The starting design was a 66-residue minibinder, two helices joined by a loop, with no reliably predicted seat on its target, a bacterial ABC-type quaternary amine transporter (possibly a single domain of it).

Target sequence: MILSVKNLTKIYEDKTVVDNVEFELEKGKMLCILGPSGCGKSTILNMIGGFVKPNSGQIILDGEDITHLTAEKRDITTVFQSYGLFYHMNVFKNIAYGLKFKNMDKATIENKVNEMIDLVGLKGHEKKMIDELSGGQRQRVALARSLVLSPKLLLLDEPLSNLDQKLRVSMRLLIKNIQKNLGTTMIFVTHDQNEAFELADDIILMNKGKIEQHSYPLDIYKNPKNNFVLNFIGEKNIFEGYYVRPEDVKISDQGEDGVIKDIVFQGSSVKVVIQLEDKTIDSYMLNNDFTNEVGDKVKVIYSKRKLPTN

Starting binder: EKEKKEAKKALVFDFQVLENFLIQIEDYIRGGDDEYAEMYLENAKEQAERLREDRDFFIKVLKEER

Backbone model:
């Protein structure tokens, strides 16, 4: 394991914000810390980066206890939510900034920076000032500036939060490409579960300063450990003793009698609200195969999943 | 010279971290997360003190060079 976080706790005055958090991360893997606003995810990231001191616990990077090292002495680079870019420097100078402290000659710096500019898709923008860039381009500069330093661990604080949906898709593809090409170990925090499912090898779902579940994406989706995880992850129909994922509800020749109450077109899929005898159930169906109308009498089948015990 | 270079690096880094905390505070205020905004004010205060200490060290290094 390249990173071990042991019993990490942070208290602000009279409130515990991170409560005895423990996890490990394998080299070259991507960990996502997911959770609602105020769950402690950014505070954990800031403690690993060295910006916030823990009240107790340990942070071990590549076998070294770095808990008490100042941030600049950690072999960790952070891409802040604010990006932290120098607005009085152009793209090239922003990316090159950290390399000048590594005693490199000018030619080596130029080669490394240009290679990184190409990798993040900013070729031709080298001399632009930061205020001339789009949000997506600023994100790419921030990423390139951090990566050019070849850190053991890259921390990303809500890296997609300032981007529109189209740019978020392109940035997710870029992050995957970077991990494939460089093998960089990464932790990112987000409130968007789609980002976590698309990017992460492992997800930590946090609530109120504590880890609710830590596993790979499919396991969290299929086997929520407790009611918080079930309610947070994905869409569901909750009934007494069980739940049903909307994608597991199908109109069939057999099953429970129902009446279609509402149809919500969502593009390639359609959300169908079906009134059963004693309950309402939401379903997701492919638009191509859906021919029913509101008021139609149908039969539905669905897979019941046992509610978590907590 | 090495000491001066490291003092500058530390000071610039301190400004970047402070800027990030201030932007996060603004975002929390706009989002109605007032309690979390207050917590990040504590982070910003601690960072401002760190910046002041590194500023004083940088000034000391400059005076010794002269």
């Amino acid at each position: 394991m390249i990173l071990s976080v042991k019993n990490l706790t942070k208290i602000y005055e009279d409130k515990t914000v991170v409560d005895n958090v423990e996890f490990e991360l394998e080299k070259g893997k991507m960990l996502c810390i997911l959770g609602p606003s105020g769950c402690g995810k950014s505070t954990i990231l800031n403690m690993i980066g060295g910006f916030v001191k823990p009240n107790s616990g340990q942070i071990i990077l590549d076998g070294e206890d770095i808990t008490h090292l100042t941030a600049e002495k950690r072999d960790i680079t952070t891409v802040f939510q604010s990006y932290g870019l120098f607005y009085h420097m152009n793209v090239f100078k922003n990316i090159a900034y950290g390399l000048k402290f590594k005693n490199m000659d000018k030619a080596t710096i130029e080669n490394k920076v240009n290679e990184m500019i190409d990798l993040v898709g900013l070729k031709g923008h080298e001399k632009k000032m930061i205020d001339e860039l789009s949000g997506g381009q600023r994100q790419r500069v921030a990423l390139a500036r951090s990566l050019v330093l070849s850190p053991k661990l890259l921390l990303l604080d809500e890296p997609l939060s300032n981007l529109d949906q189209k740019l978020r898709v392109s940035m997710r593809l870029l992050i995957k490409n970077i991990q494939k090409n460089l093998g960089t170990t990464m932790i990112f925090v987000t409130h968007d579960q789609n980002e976590a499912f698309e990017l992460a090898d492992d997800i930590i779902l946090m609530n109120k300063g504590k880890i609710e579940q830590h596993s790979y994406p499919l396991d969290i989706y299929k086997n929520p450990k407790n009611n918080f995880v079930l309610n947070f992850i994905g869409e569901k129909n909750i009934f007494e003793g069980y739940y049903v994922r909307p994608e597991d509800v199908k109109i069939s020749d057999q099953g429970e009698d129902g009446v279609i109450k509402d149809i919500v077109f969502q593009g390639s899929s359609v959300k169908v609200v079906i009134q059963l005898e004693d309950k309402t159930i939401d379903s997701y169906m492919l638009n191509n195969d859906f021919t029913n109308e509101v008021g139609d009498k149908v039969k539905v089948i669905y897979s019941k999943r046992k509610l978590p015990t907590n | 010279e090495k000491e001066k270079k490291e003092a500058k690096k530390a000071l610039v880094f301190d400004f970047q971290v402070l800027e990030n905390f201030l932007i996060q505070i603004e975002d929390y205020i706009r989002g109605g997360d007032d309690e979390y905004a207050e917590m990040y004010l504590e982070n910003a205060k601690e960072q401002a003190e760190r910046l002041r200490e590194d500023r004083d060290f940088f000034i000391k290094v400059l005076k010794e060079e002269r």

All structures and outcomes here were computed, and none was measured at the bench. Each step was compared with the reference, the best design up to that point.

## Step 1: V17A

Binder Val17, on the first helix, had no assignable partners. If tested, V17A should come out ahead, and it became the reference. The binder now settled with Ala17 against target Phe51, probably because a small side chain let the helix approach closely.

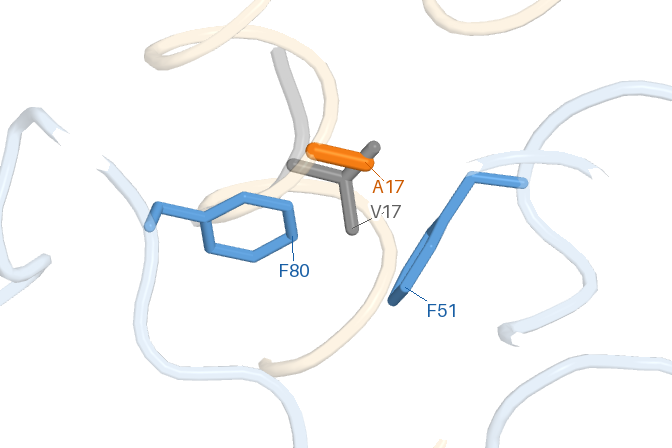
V17A beside target Phe51 and Phe80, with the old side chain gray, the new one orange and target residues blue. Only one of the repeated predictions is pictured each time, with dashes for its possible hydrogen bonds; the text goes by what most predictions agree on, which may be fewer bonds.

## Step 2: M39F/N43V

On the second helix, Met39 lay against target Tyr12, Lys15 and Val17, while Asn43 hydrogen-bonded to that tyrosine. My guess from the prediction was that M39F/N43V left binding about unchanged, so the reference stood. Phe39 met target Lys10, Tyr12 and Thr43, and Val43 met target Val52, apparently an even trade.

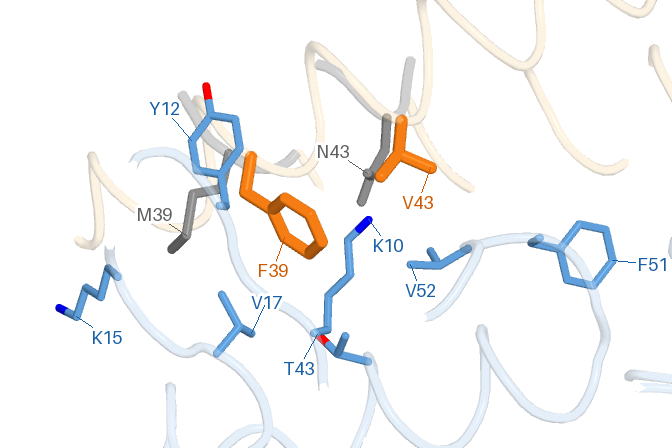
M39F/N43V near target Lys10, Tyr12 and Val52.

## Step 3: I23Y

Ile23, on the first helix, rested on target Ser82. Predicted affinity improved with I23Y, which was kept. The tyrosine covered target Gln81 and Ser82 and hydrogen-bonded to Asn162, suggesting that this polar patch suited a ring with a polar tip.

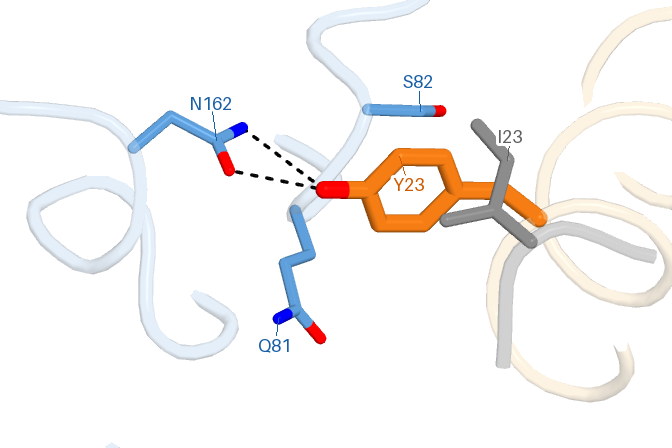
I23Y with target Gln81, Ser82 and Asn162.

## Step 4: Q24K/D27Q

Nearby, Gln24 hydrogen-bonded to target Asp157, and Asp27 grazed target Gln81. Set against the reference, Q24K/D27Q showed superior modelled binding, and both replacements were carried forward. Lys24 formed salt bridges with target Asp157 and Glu158 and a hydrogen bond to Gln81, while Gln27 had no lasting partner. Either adding a positive charge or removing a negative one could have helped near these acids.

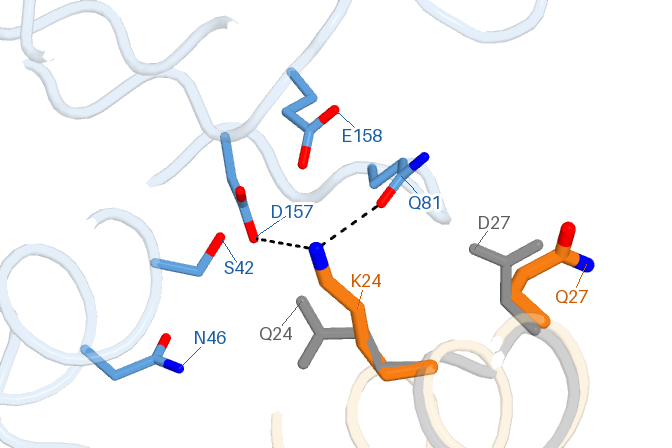
Q24K/D27Q near target Gln81, Asp157 and Glu158.

## Step 5: F13L/A17L

Phe13, on the first helix, sat against target Phe51, Ala71 and Glu72, sharing Phe51 with binder Ala17. With F13L/A17L, binding was expected to decrease, and the pair was dropped. Leu13 lost target Phe51, as did binder Phe21, while Leu17 touched target Phe51 and Phe80. The bulkier Leu17 may have propped its neighbours away.

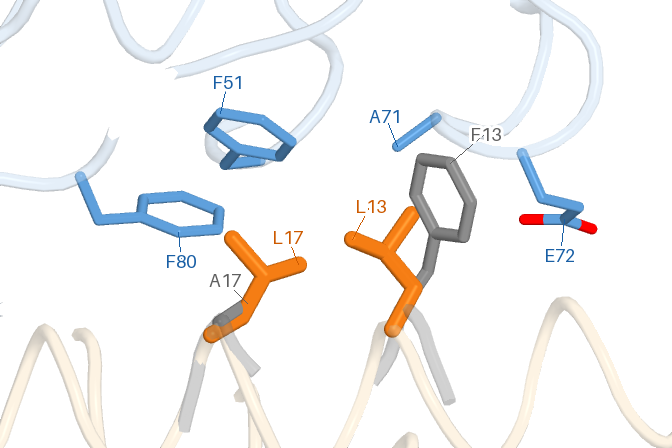
F13L/A17L with target Phe51, Ala71, Glu72 and Phe80.

## Step 6: A10K/F13D

Binder Ala10 and Phe13 both leaned on target Glu72. Following A10K/F13D, predicted binding was sharply reduced. Lys10 still reached Glu72, but Asp13 only brushed it and gave up target Phe51 and Ala71, and binder Lys9 lost its hold on Glu72. Exchanging a hydrophobic ring for an acid beside another acid was a plausible cause.

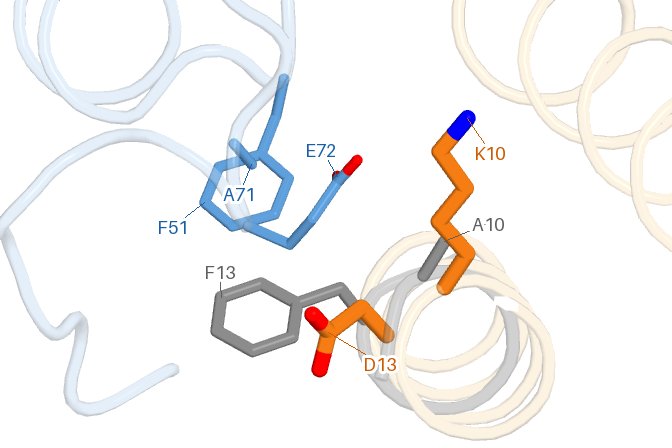
A10K/F13D near target Phe51, Ala71 and Glu72.

## Step 7: Q47R

Gln47, on the second helix, skimmed target Phe51. In a test, Q47R should come out level with the reference, so it was not adopted. Arg47 lay on target Phe51 and hydrogen-bonded to the Gly50 and Phe51 backbone, gains perhaps offset by the cost of ordering a flexible side chain.

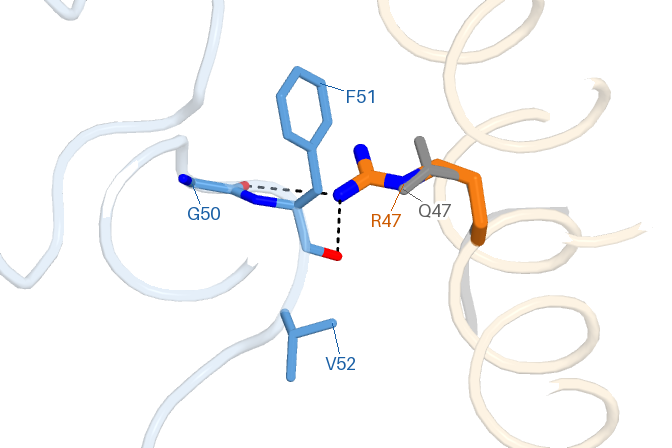
Q47R beside target Gly50, Phe51 and Val52.

## Step 8: L18K/E26S/N43F/R50E

Binder Leu18 and Glu26 had no regular partners, Asn43 bonded to target Tyr12, and Arg50 lightly touched target Gly50, Phe51 and Lys53. My reading of the prediction was that L18K/E26S/N43F/R50E greatly weakened binding. The variant could not be placed reliably, leaving no contacts to explain why.

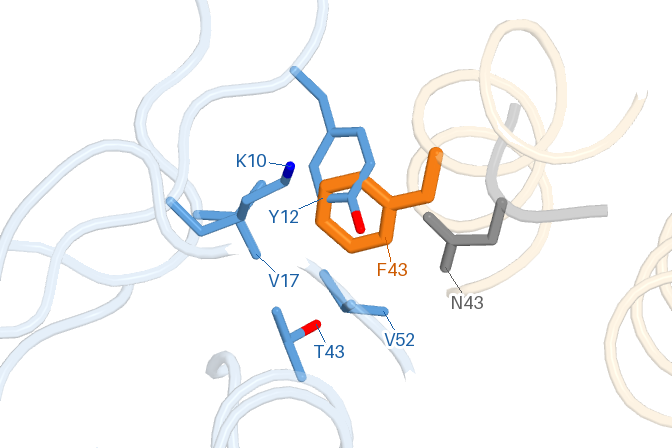
N43F, with the variant laid onto the earlier design's pose, near target Lys10, Tyr12, Thr43 and Val52.

## Step 9: F21I/D33S/E42Y/R50I

Binder Phe21 rested on target Phe51, and Glu42 on target Tyr12, close to the like-charged Glu13. The binder's loop residue Asp33 grazed target Ser37, and Arg50 remained marginal. Predicted affinity was severely diminished by F21I/D33S/E42Y/R50I. Again no dependable arrangement emerged, and no single replacement could be blamed.

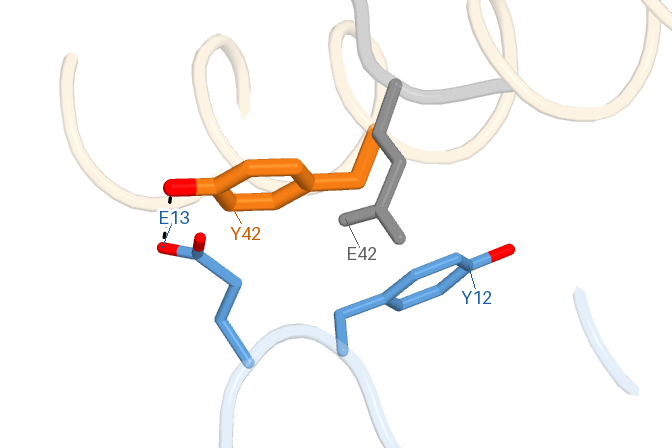
E42Y with target Tyr12 and Glu13.

## Step 10: F13L/N43F

Binder Phe13 still covered target Phe51, Ala71 and Glu72, and Asn43 still held target Tyr12. Against the reference, the computed binding of F13L/N43F proved superior, and both were kept. Leu13 preserved its predecessor's partners, while Phe43 settled among target Lys10, Thr43 and Val52. Binder Gln16, Asn20 and Phe21 gained contacts with target Phe80, Gln81 and Val52, respectively, suggesting a snugger fit. Each replacement had earlier fared poorly in other company, so neither seemed inherently harmful.

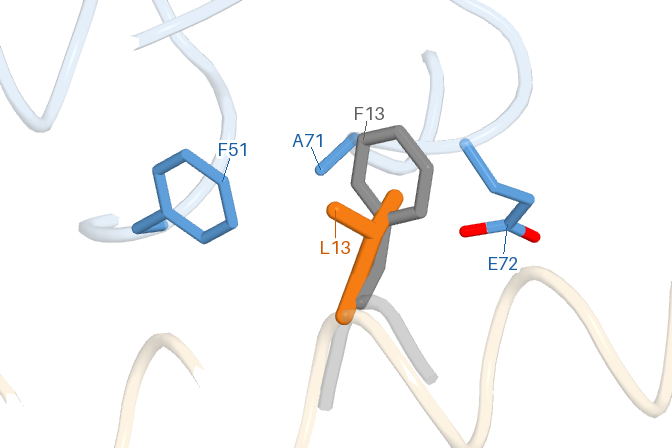
F13L against target Phe51, Ala71 and Glu72.

## Step 11: E6D/Y36Q

Binder Glu6 just reached target Glu72 and Lys73, while Tyr36, early in the second helix, hydrogen-bonded to the backbone of target Gly38 and Gly40. With E6D/Y36Q, binding was expected to stay level, and the reference remained. Asp6 stayed peripheral, and Gln36 touched Gly38 without those bonds, which apparently mattered little.

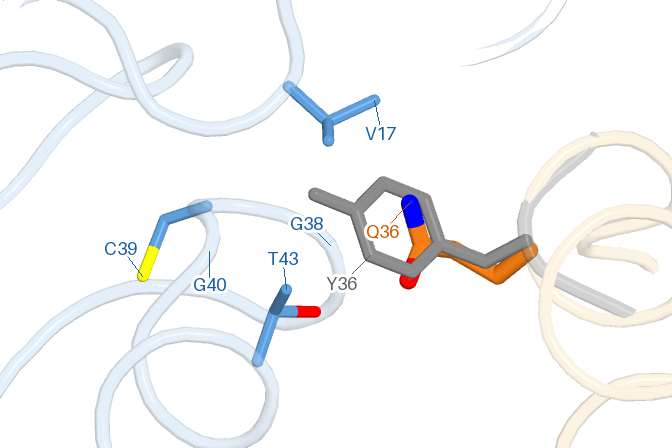
Y36Q near target Gly38, Cys39 and Gly40.

## Step 12: E42H

Binder Glu42 lay against target Tyr12. Following E42H, modelled binding was essentially unaltered, and glutamate stayed. His42 kept the contact, although binder Glu38 lost its backbone hydrogen bond to Tyr12. The charge at position 42 seemed unimportant.

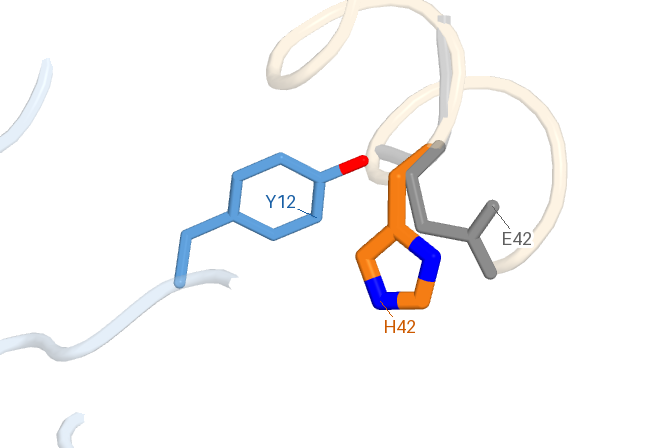
E42H beside target Tyr12.

## Step 13: K5L/K8E/Y36Q/Y40W

Binder Lys5 and Lys8 lay on target Phe101, with Lys8 close to target Lys100. Tyr36 bonded to the target's Gly38 loop, and Tyr40 to target Thr43 and Asn46. If tested, K5L/K8E/Y36Q/Y40W should come out ahead, and all four were carried forward.

Leu5 and Glu8 retained Phe101, and Glu8 added a salt bridge to target Lys100 and a hydrogen bond to Tyr97. Gln36 rested on target Gly38, and Trp40 spread over target Ser42, Thr43 and Asn46. Elsewhere, binder Asn20 gained target Asp157 and Arg50 bonded to the target's Gly50 backbone, while Lys24 lost target Glu158. Turning repulsion into attraction at position 8 was a likely contributor, though it was never isolated.

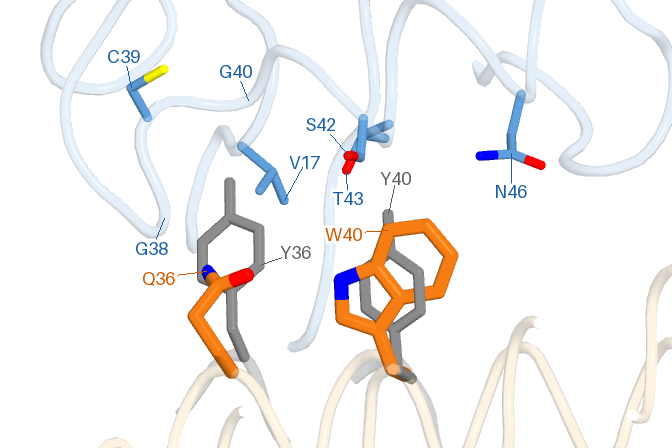
Y36Q/Y40W with target Gly38, Ser42, Thr43 and Asn46.

## Step 14: Q47R

In the new reference, Gln47 still only skimmed target Phe51. My guess, going by the prediction, was that Q47R left binding unchanged, and it was set aside. Arg47 again bonded to the backbone of target Gly50 and Phe51, but binder Arg50 lost Gly50 and met target Thr70, so the arginines may have competed.

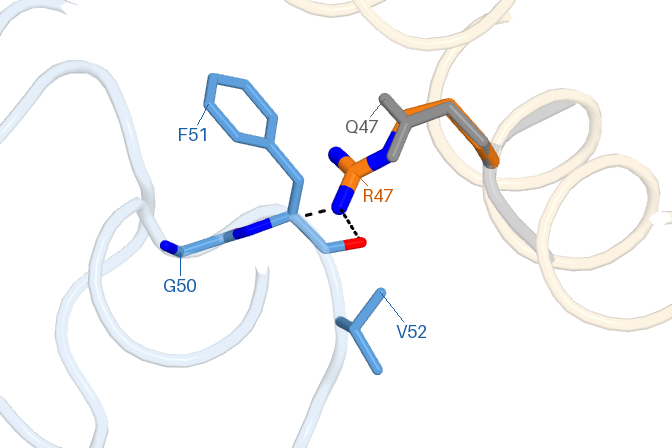
Q47R near target Gly50, Phe51 and Val52.

## Step 15: L13D/Q16L/E19A/M39R

Binder Leu13 occupied the target's Phe51 patch, Gln16 engaged target Phe80 and Gly84, Glu19 brushed target Ser82 and Gly84, and Met39 lay on target Tyr12 and Val17. Predicted affinity was greatly diminished by L13D/Q16L/E19A/M39R. Asp13 lost the packing and faced target Glu72, while Arg39 approached target Lys15. Leu16 gained target Phe86 but gave up a backbone hydrogen bond, and Ala19 stayed marginal. Like-charge repulsion probably contributed, echoing step 6.

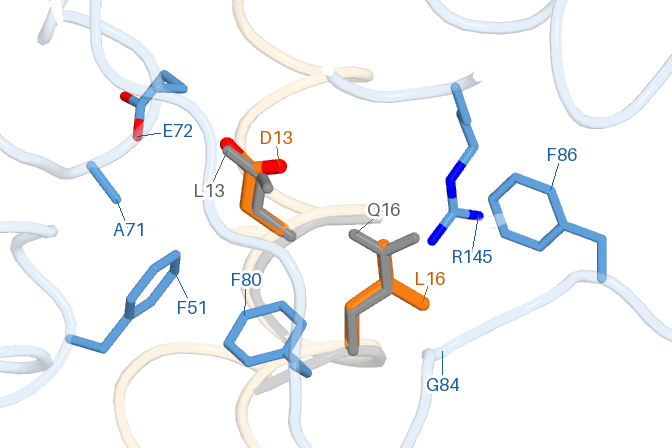
L13D/Q16L with target Phe51, Glu72, Phe80 and Phe86.

## Step 16: E38A/R50E

Binder Glu38 bonded through its own backbone to target Tyr12, and Arg50 to the backbone of target Gly50. Beside the reference, E38A/R50E was indistinguishable in computed binding and was not kept. Ala38 preserved the backbone bond, which needed no particular side chain. Glu50 lost steady contact, suggesting that the arginine's bond was dispensable.

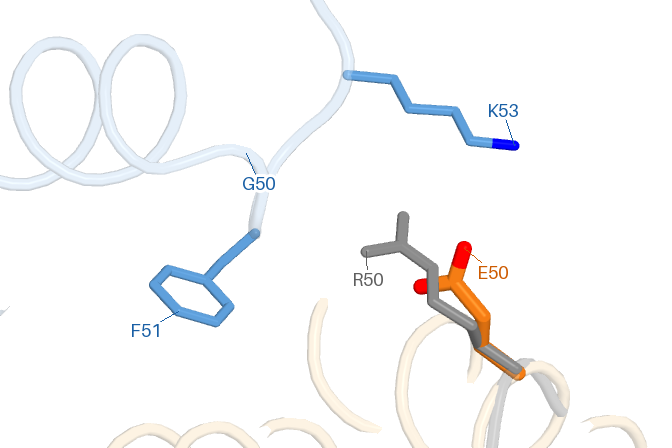
R50E near target Gly50, Phe51 and Lys53.

## What the target wants

The best design came from step 13 and was predicted to bind far better than the start. It carried K5L/K8E/F13L/V17A/I23Y/Q24K/D27Q/Y36Q/Y40W/N43F.

Final binder: EKEKLEAEKALVLDFQALENFLYKIEQYIRGGDDEQAEMWLEFAKEQAERLREDRDFFIKVLKEER

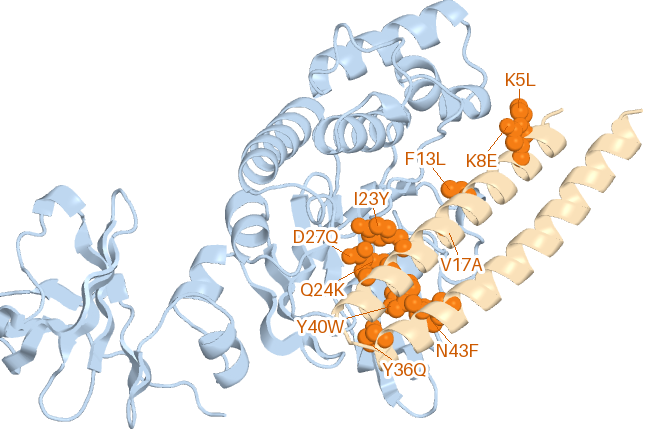
The final complex, with the target pale blue, the binder pale orange and side chains that differ from the start as orange spheres.

The predictions favored a hydrophobic centre on the binder's first helix, with Leu13, a small Ala17 and Phe21 around target Phe51. Complementary charges flanked it, an acid at position 8 for target Lys100 and a base at 24 for target Asp157. Tyr23 supplied a ring with a hydrogen-bonding tip, and Gln16 and Asn20 bonded to target backbone. On the second helix, the favored design placed Met39 on target Tyr12 and aromatics at 40 and 43 around target Thr43. Only Ala17 and Tyr23 earned their places as single replacements.

The predictions argued against aspartate at binder position 13, bulk at 17 and like charges facing each other, although much of that evidence came from combined replacements. The changes tried at 6, 36, 38 and 47, like histidine at 42 and glutamate at 50, could be accommodated but showed no predicted benefit of their own.